# Designing a minibinder for dephospho-CoA kinase

The target is dephospho-CoA kinase from Bacteroidota.

Target sequence: MIKIGLTGNLGSGKSTVAKVFETFGFRILDADAMAKQLYLIPDIRKQVESLLHVSIVKADNTINYQIIADYYFNKPGIYSALNKILYPELQKNIEAEITAQKDNVIVEAAMLYEINMQPLFDYVITVSTPMEERMQRVYKRNGSSREQFMEREKLQSPAEWKETQADFIVRNDERSSVIAQVNNIIKSLK

Starting binder: HETDEERRARLRVRLSDELSFALRQQHVAERKRQGKPVTPKAVSGFYDAIAEPVRAFVARLVQ

This is the structural model for those sequences.
Amino acid sequence: MIKIGLTGNLGSGKSTVAKVFETFGFRILDADAMAKQLYLIPDIRKQVESLLHVSIVKADNTINYQIIADYYFNKPGIYSALNKILYPELQKNIEAEITAQKDNVIVEAAMLYEINMQPLFDYVITVSTPMEERMQRVYKRNGSSREQFMEREKLQSPAEWKETQADFIVRNDERSSVIAQVNNIIKSLK
Amino acid sequence: HETDEERRARLRVRLSDELSFALRQQHVAERKRQGKPVTPKAVSGFYDAIAEPVRAFVARLVQ
């Protein structure tokens, strides 16, 4: 069983690359979605509410992700403290999910390098897309301004640095085929 | 400041991937009808086999 970590900075199009790996029989695990599920765990919720000093649950008993995001981006120290609460449990859950798999696995993780997930994987792949193109994609998707894009981008390690660290780079800029690049990577794996 | 030709070139790449992805679904169905396994090697071989025909078709389709 091969374990691959797939990352990329905001707007790079990781999911497009993951879908191509899925055609080769890879099981796709979405670490970002798994992280959101952690807030449903009572002990995690209690720690987060203690940190933020507000309830994170709406009247309908669902998680208020917007209020968490507001504190994350606007209050000093919240980013680091939330990471310390969430990421040990996230890593444990990802390891459990990988161990349960029979198939080769791709784990999509936007913050793969920022939370040092590299040891979980046999290979790390970064999706590379020029910043201007990433900005345009994010604007088309949700109307984010350049300023909003840059605020989120600065929470990630530089994309160029990730390209020096990853085992493989997949360019998702429509200048070369993503399928061809993934096919070549598949051929090179042990 | 993207030229018209640069835009068409990017469209050709995108359409080639979309077509190859769709053709993969037909390939899986055909192998199942033949009782053959759908393995990473078989998928890789399929993508290799269709690469030039798909490129050539899309080149004619996009001016």
């Amino acid at each position: 069983m091969i374990k691959i970590g797939l990352t990329g900075n905001l707007g790079s199009g990781k999911s497009t690359v993951a879908k191509v790996f899925e055609t080769f029989g890879f099981r796709i695990l979405d670490a970002d979605a798994m992280a959101k599920q952690l807030y449903l765990i009572p002990d995690i919720r209690k720690q987060v509410e203690s940190l933020l000093h507000v309830s994170i649950v709406k009247a309908d008993n669902t998680i208020n992700y917007q209020i968490i995001a507001d504190y994350y981006f606007n209050k000093p120290g919240i980013y680091s403290a939330l990471n310390k609460i969430l990421y040990p449990e996230l890593q444990k859950n990802i390891e459990a999910e990988i161990t349960a798999q029979k198939d080769n696995v791709i784990v999509e993780a936007a913050m793969l390098y920022e939370i040092n997930m590299q040891p979980l994987f046999d290979y790390v792949i970064t999706v590379s897309t020029p910043m201007e193109e990433r900005m345009q994609r994010v604007y088309k998707r949700n109307g984010s301004s350049r300023e909003q894009f840059m605020e989120r981008e600065k929470l990630q390690s530089p994309a160029e640095w990730k390209e020096t660290q990853a085992d493989f780079i997949v360019r998702n800029d429509e200048r070369s085929s993503v399928i061809a690049q993934v096919n070549n990577i598949i051929k090179s794996l042990k | 400041h993207e030229t018209d030709e640069e835009r068409r070139a990017r469209l050709r790449v995108r359409l080639s991937d979309e077509l190859s992805f769709a053709l993969r679904q037909q390939h899986v169905a055909e192998r199942k009808r033949q009782g053959k396994p759908v393995t990473p090697k078989a998928v890789s071989g399929f993508y290799d086999a269709i690469a030039e025909p798909v490129r050539a078709f899309v080149a004619r389709l996009v001016q």

All structures and outcomes here are computed predictions, untested by experiment.

## Variant 1

What does R10Q, in the binder's first helix, do?

It is predicted to weaken binding. Gln10 still rests against target Glu174 but cannot form arginine's salt bridge, and binder Arg14 stops packing there too. This acidic loop residue probably favors a positive partner.

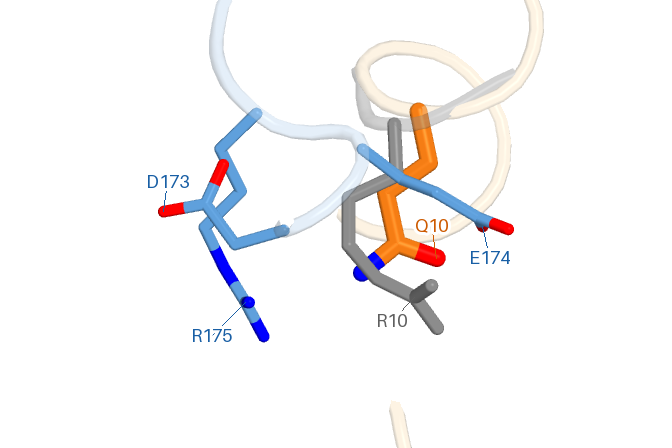
R10Q beside target Asp173, Glu174 and Arg175, with the old side chain gray, the new one orange and target residues blue. In every panel, a dashed line is a polar contact in that particular model; the discussion ignores those that don't recur across predictions.

## Variant 2

How does S16A, in the same helix, fare?

The variant is predicted to bind more tightly and becomes the parent. Neither serine nor alanine makes steady contact with the target, so alanine's preference for helices may be responsible.

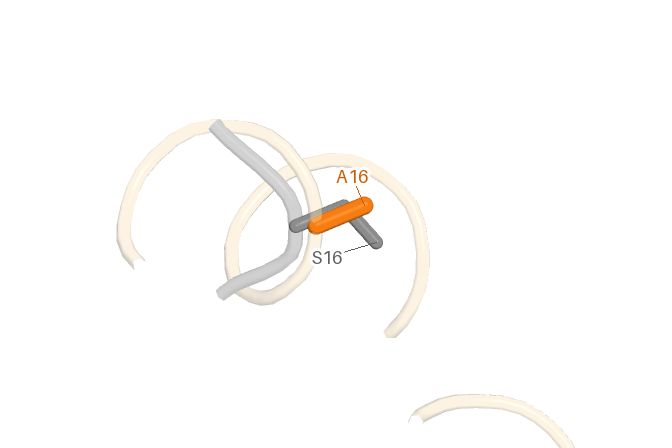
S16A, with no target residue near enough to draw.

## Variant 3

What follows from pairing F21L in the first helix with G45D in the second?

The pair is expected to enhance affinity and is carried forward. Phe21 lay against target Thr23, whereas Leu21 meets the hydrophobic target Ile179. Binder position 45 has no steady contact either way, though replacing glycine may stiffen the helix. Either edit could account for the gain.

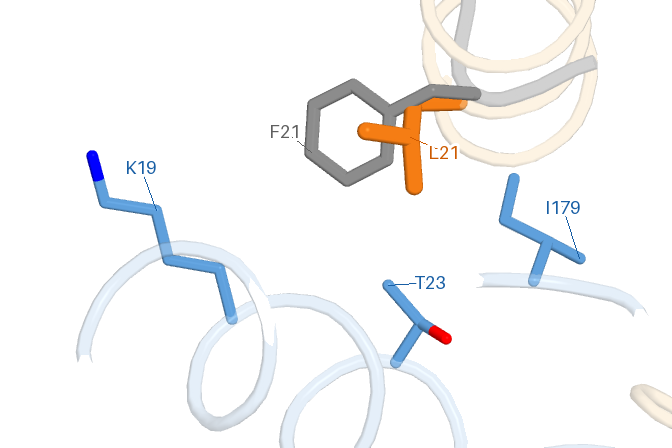
F21L with target Lys19, Thr23 and Ile179.

## Variant 4

Do S20L and H27F, both in the first helix, help or hurt?

They are expected to hurt badly. Binder position 20 only grazes target Ile179 before and after, and position 27 has no steady contact. Nearby, binder Leu21 trades target Ile179 for Val20, and binder Tyr47 loses its hydrogen bond to target Thr23. The added bulk may shift the helices, but neither edit can be singled out.

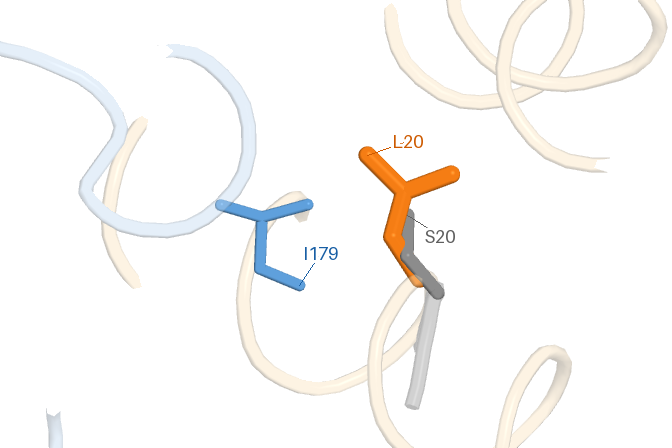
S20L near target Ile179.

## Variant 5

What happens with V13N in the first helix?

Affinity is expected to fall. Val13 packs against target Glu174 and Ser176. Asn13 adds a hydrogen bond to that glutamate's backbone but loses the serine, suggesting that snug nonpolar packing is worth more here.

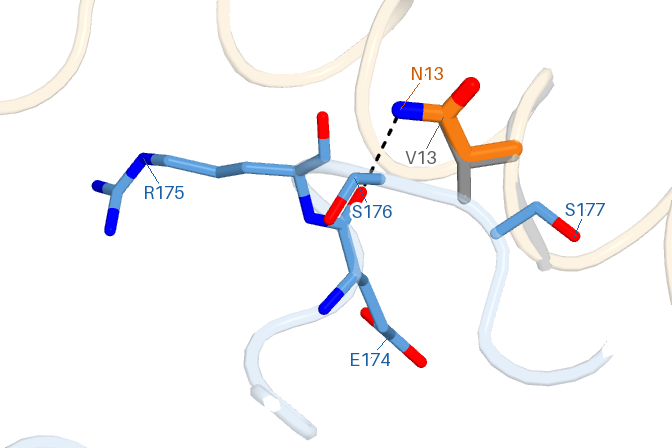
V13N with target Glu174, Arg175, Ser176 and Ser177.

## Variant 6

How does P40L, in the second helix, compare with the parent?

It is predicted to bind far more weakly. Pro40 only brushes target Phe24, while Leu40 packs against target Phe24, Phe26 and Ile186. However, binder Leu21 leaves target Ile179, binder Arg24 loses its hydrogen bond to the backbone of target Thr23, and binder Arg10 loses a salt bridge to target Glu133. In this parent, the new packing seems to unsettle the rest.

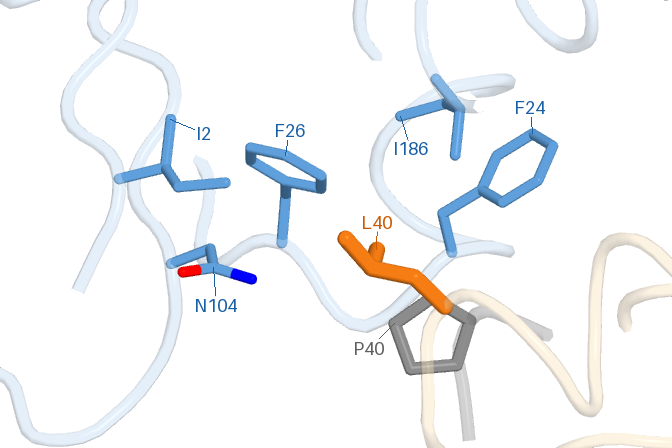
P40L with target Phe24, Phe26 and Ile186.

## Variant 7

What about V43H, further along the second helix?

This edit is computed to be strongly unfavorable. His43 keeps valine's contacts with target Thr23 and Phe24 and adds a hydrogen bond to the threonine's backbone. Yet binder Tyr47 loses its own bond to that threonine, and binder Leu21 loses target Ile179. A larger, polar ring may fit this patch poorly.

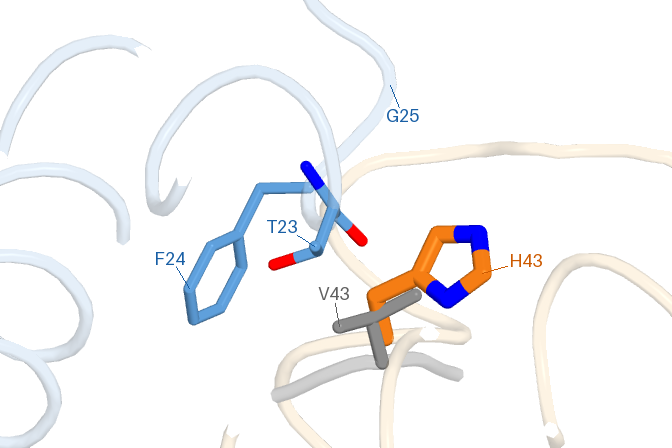
V43H with target Thr23, Phe24 and Gly25.

## Variant 8

What do A9S in the first helix and D48E in the second achieve together?

Predicted binding is essentially unchanged, and the parent stays. Binder position 9 still just skims target Glu174. Like aspartate, Glu48 forms a hydrogen bond with target Asn183 and a salt bridge with target Lys187, so either acid appears to serve.

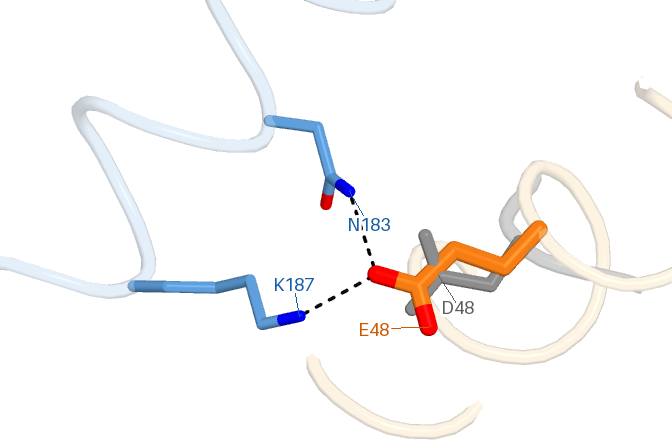
D48E with target Asn183 and Lys187.

## Variant 9

How does R24Y in the first helix turn out?

It is predicted to weaken binding greatly. Arg24 packs against target Thr23 and hydrogen-bonds to its backbone. Tyr24 gives up that bond and packs against target Thr23, Phe24 and Ile179, while binder Leu21 loses target Ile179 and binder Tyr47 loses its hold on target Thr23 and Phe24. The rigid ring may crowd its neighbors.

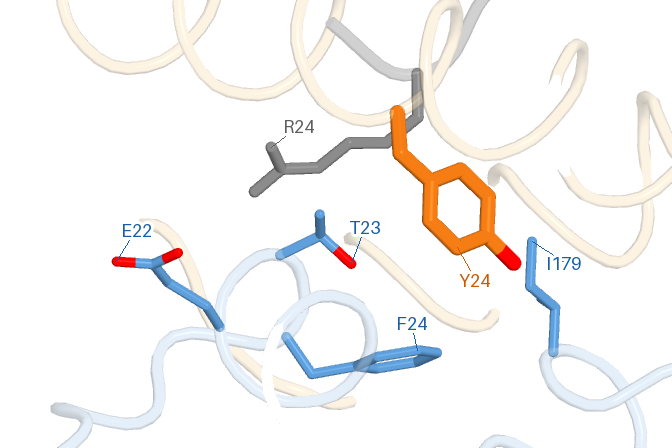
R24Y with target Thr23, Phe24 and Ile179.

## Variant 10

What is the effect of P40V in the second helix?

It is expected to reduce affinity sharply. Val40 goes beyond proline's light touch to pack against target Phe24 and Ile186, but binder Arg10, Leu21 and Arg24 lose the same contacts as with P40L. This parent apparently cannot engage the patch without shifting.

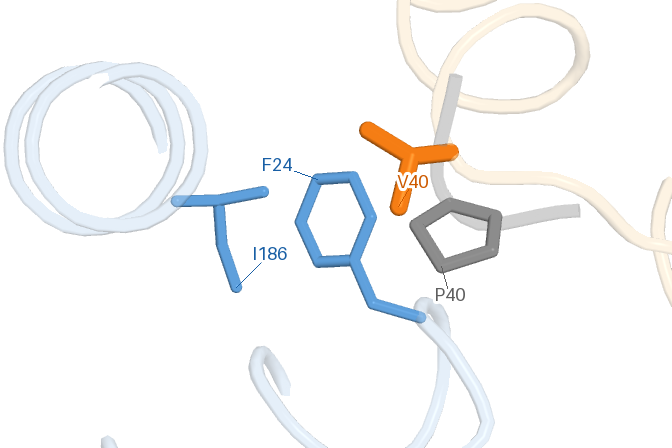
P40V with target Phe24 and Ile186.

## Variant 11

And R24M, in the first helix?

It is predicted to strengthen binding, giving a new parent. Met24 trades arginine's hydrogen bond for packing against target Thr23, Phe24 and Ile179, as tyrosine did, and binder Tyr47 loses the same contacts. This time, however, binder Leu21 keeps target Ile179 while adding Val20 and Thr23. Flexible methionine probably fills the hydrophobic space without displacing that leucine.

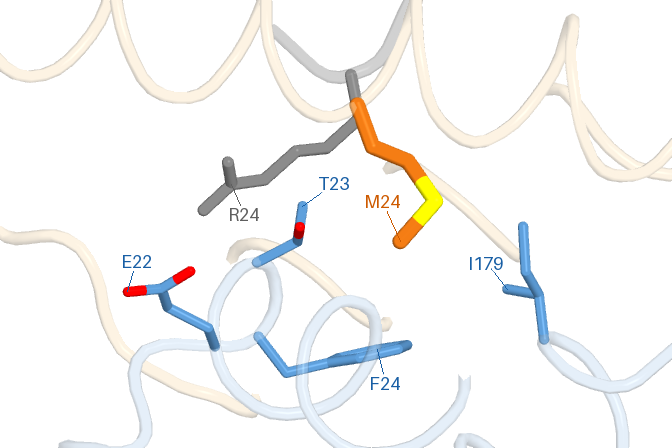
R24M with target Thr23, Phe24 and Ile179.

## Variant 12

What comes of combining R10H and D17N in the first helix?

The variant is predicted to bind more weakly. His10 leaves target Glu174 for Arg175, and binder Val13 and Arg14 also lose that glutamate. Asn17 keeps aspartate's hydrogen bond to target Ser177, but swaps the backbone bond from target Val178 to Ser176 and loses target Ile179. Both charges may matter, though their effects cannot be separated.

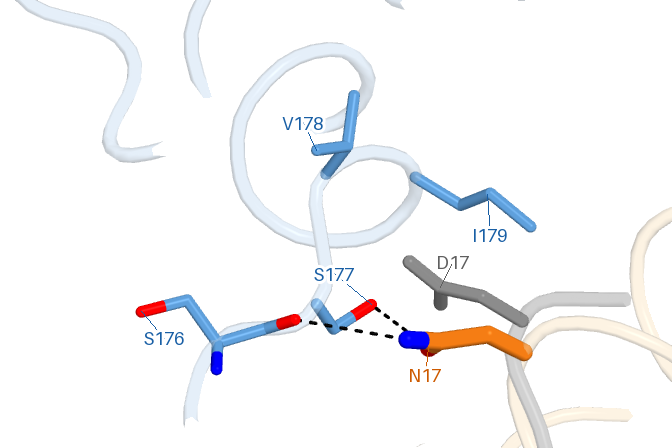
D17N with target Ser176, Ser177, Val178 and Ile179.

## Variant 13

How do R10Y and V13Y, a helical turn apart, fare?

Together they are computed to be highly unfavorable. Tyr10 touches target Glu174 without a salt bridge, and binder Arg14 loses its bridge too. Val13 nestled against target Glu174, Arg175 and Ser176, whereas Tyr13 only grazes target Arg175 and Ser177. Lost charge, added bulk or both may be to blame.

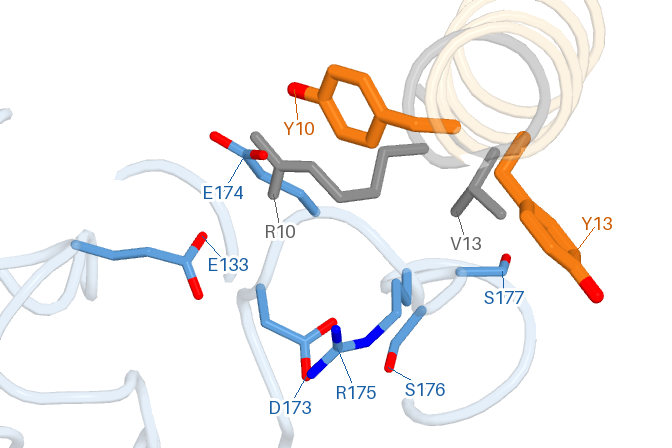
R10Y and V13Y with the target loop from Asp173 to Ser177, and target Glu133.

## Variant 14

What does P40L do in the parent that carries Met24?

It makes no appreciable difference to predicted binding and is not kept. Leu40 again turns proline's glancing contacts into packing against target Phe24, Phe26 and Ile186, now with no losses elsewhere. Its earlier cost therefore seems to depend on binder residue 24.

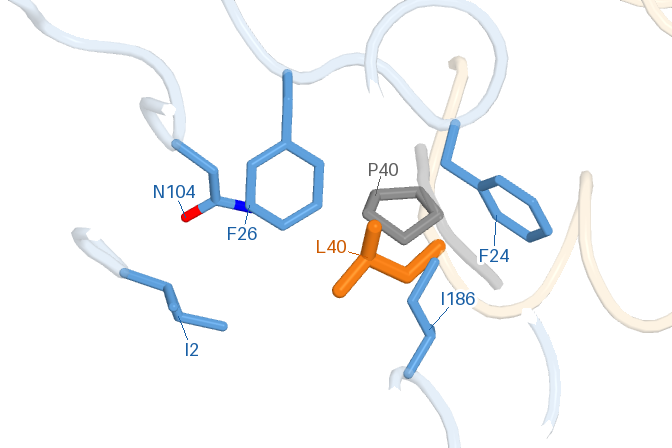
P40L with target Phe24, Phe26, Asn104 and Ile186.

## Variant 15

What results from R10H in the first helix plus S44M in the second?

The combination is expected to hurt. His10 packs against target Glu174 and Arg175 but lacks the salt bridge. Met44 exchanges serine's hydrogen bond to target Asn183 for packing against target Phe24 and Ile186. Either lost polar contact could contribute.

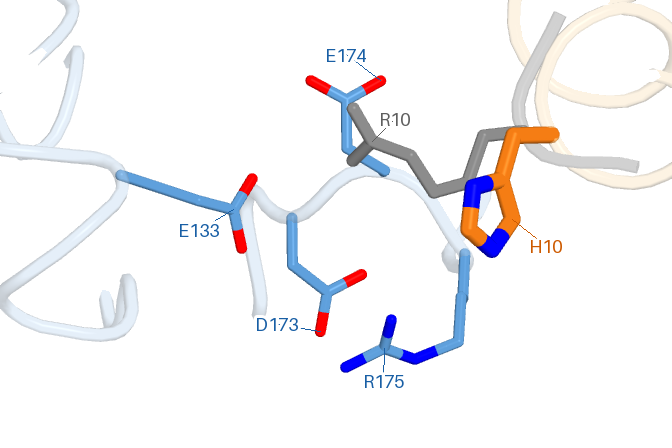
R10H with target Glu133, Asp173, Glu174 and Arg175.

## Variant 16

What does S44D, in the second helix, do on its own?

It is predicted to weaken binding. Asp44 retains the hydrogen bond to target Asn183 and adds a salt bridge to target Lys187, so the contacts do not explain the loss. A charge may be costly so close to binder Asp45 and Asp48.

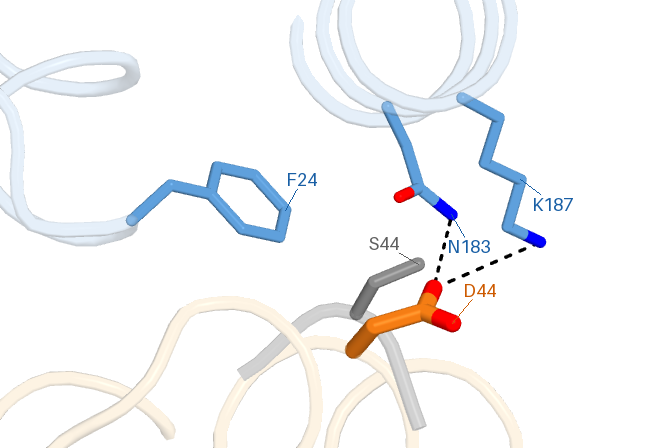
S44D with target Phe24, Asn183 and Lys187.

## Variant 17

How does R14Q in the first helix fare alongside S44L in the second?

The pair is expected to reduce affinity. Gln14 touches target Glu174 without arginine's salt bridge. Leu44 packs against target Phe24, Asn183, Ile186 and Lys187 but forfeits serine's hydrogen bond. A new salt bridge from binder Glu2 to target Arg175 evidently does not compensate, and neither edit is isolated.

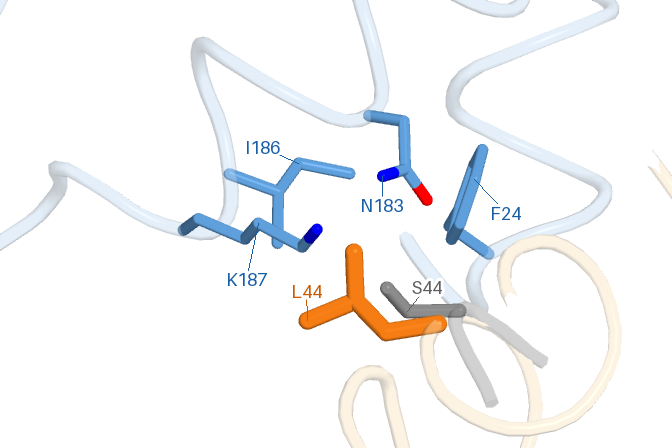
S44L with target Phe24, Asn183, Ile186 and Lys187.

## What the target wants

The best design is variant 11, which carries S16A, F21L, R24M and G45D and is predicted to bind far more tightly than the starting binder.

Final binder: HETDEERRARLRVRLADELSLALMQQHVAERKRQGKPVTPKAVSDFYDAIAEPVRAFVARLVQ

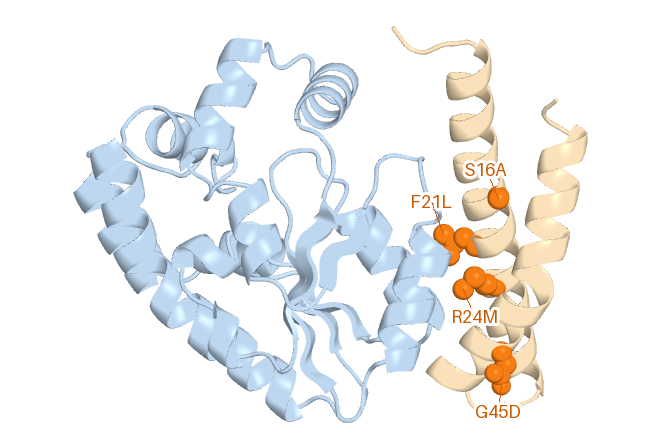
The final complex, with the target pale blue, the binder pale orange and side chains that differ from the start as orange spheres.

At the target's loop, the predictions favor binder Arg10 and Arg14 pairing with target Glu174, compact Val13 packing alongside, and Asp17 hydrogen-bonding to target Ser177 and the Val178 backbone. The support for Arg14 and Asp17 comes only from combined edits.

On the target patch formed by Val20, Thr23, Phe24 and Ile179, they favor nonpolar, nonaromatic side chains at binder positions 21, 24 and 43: leucine, methionine and valine. Binder Tyr47, never edited, covers target Ile179, Ala180 and Asn183. Beside it, small, neutral Ser44 suits target Asn183, and an acid at binder position 48 suits target Lys187. Away from the interface, alanine is preferred to serine at binder position 16.

The predictions argue against removing the charges facing the loop, placing tyrosine at binder position 24 or histidine at 43, and enlarging Ser44. Replacing binder Pro40 is at best neutral: extra contacts appear worthwhile only when the existing interface survives them, and even then they need not help.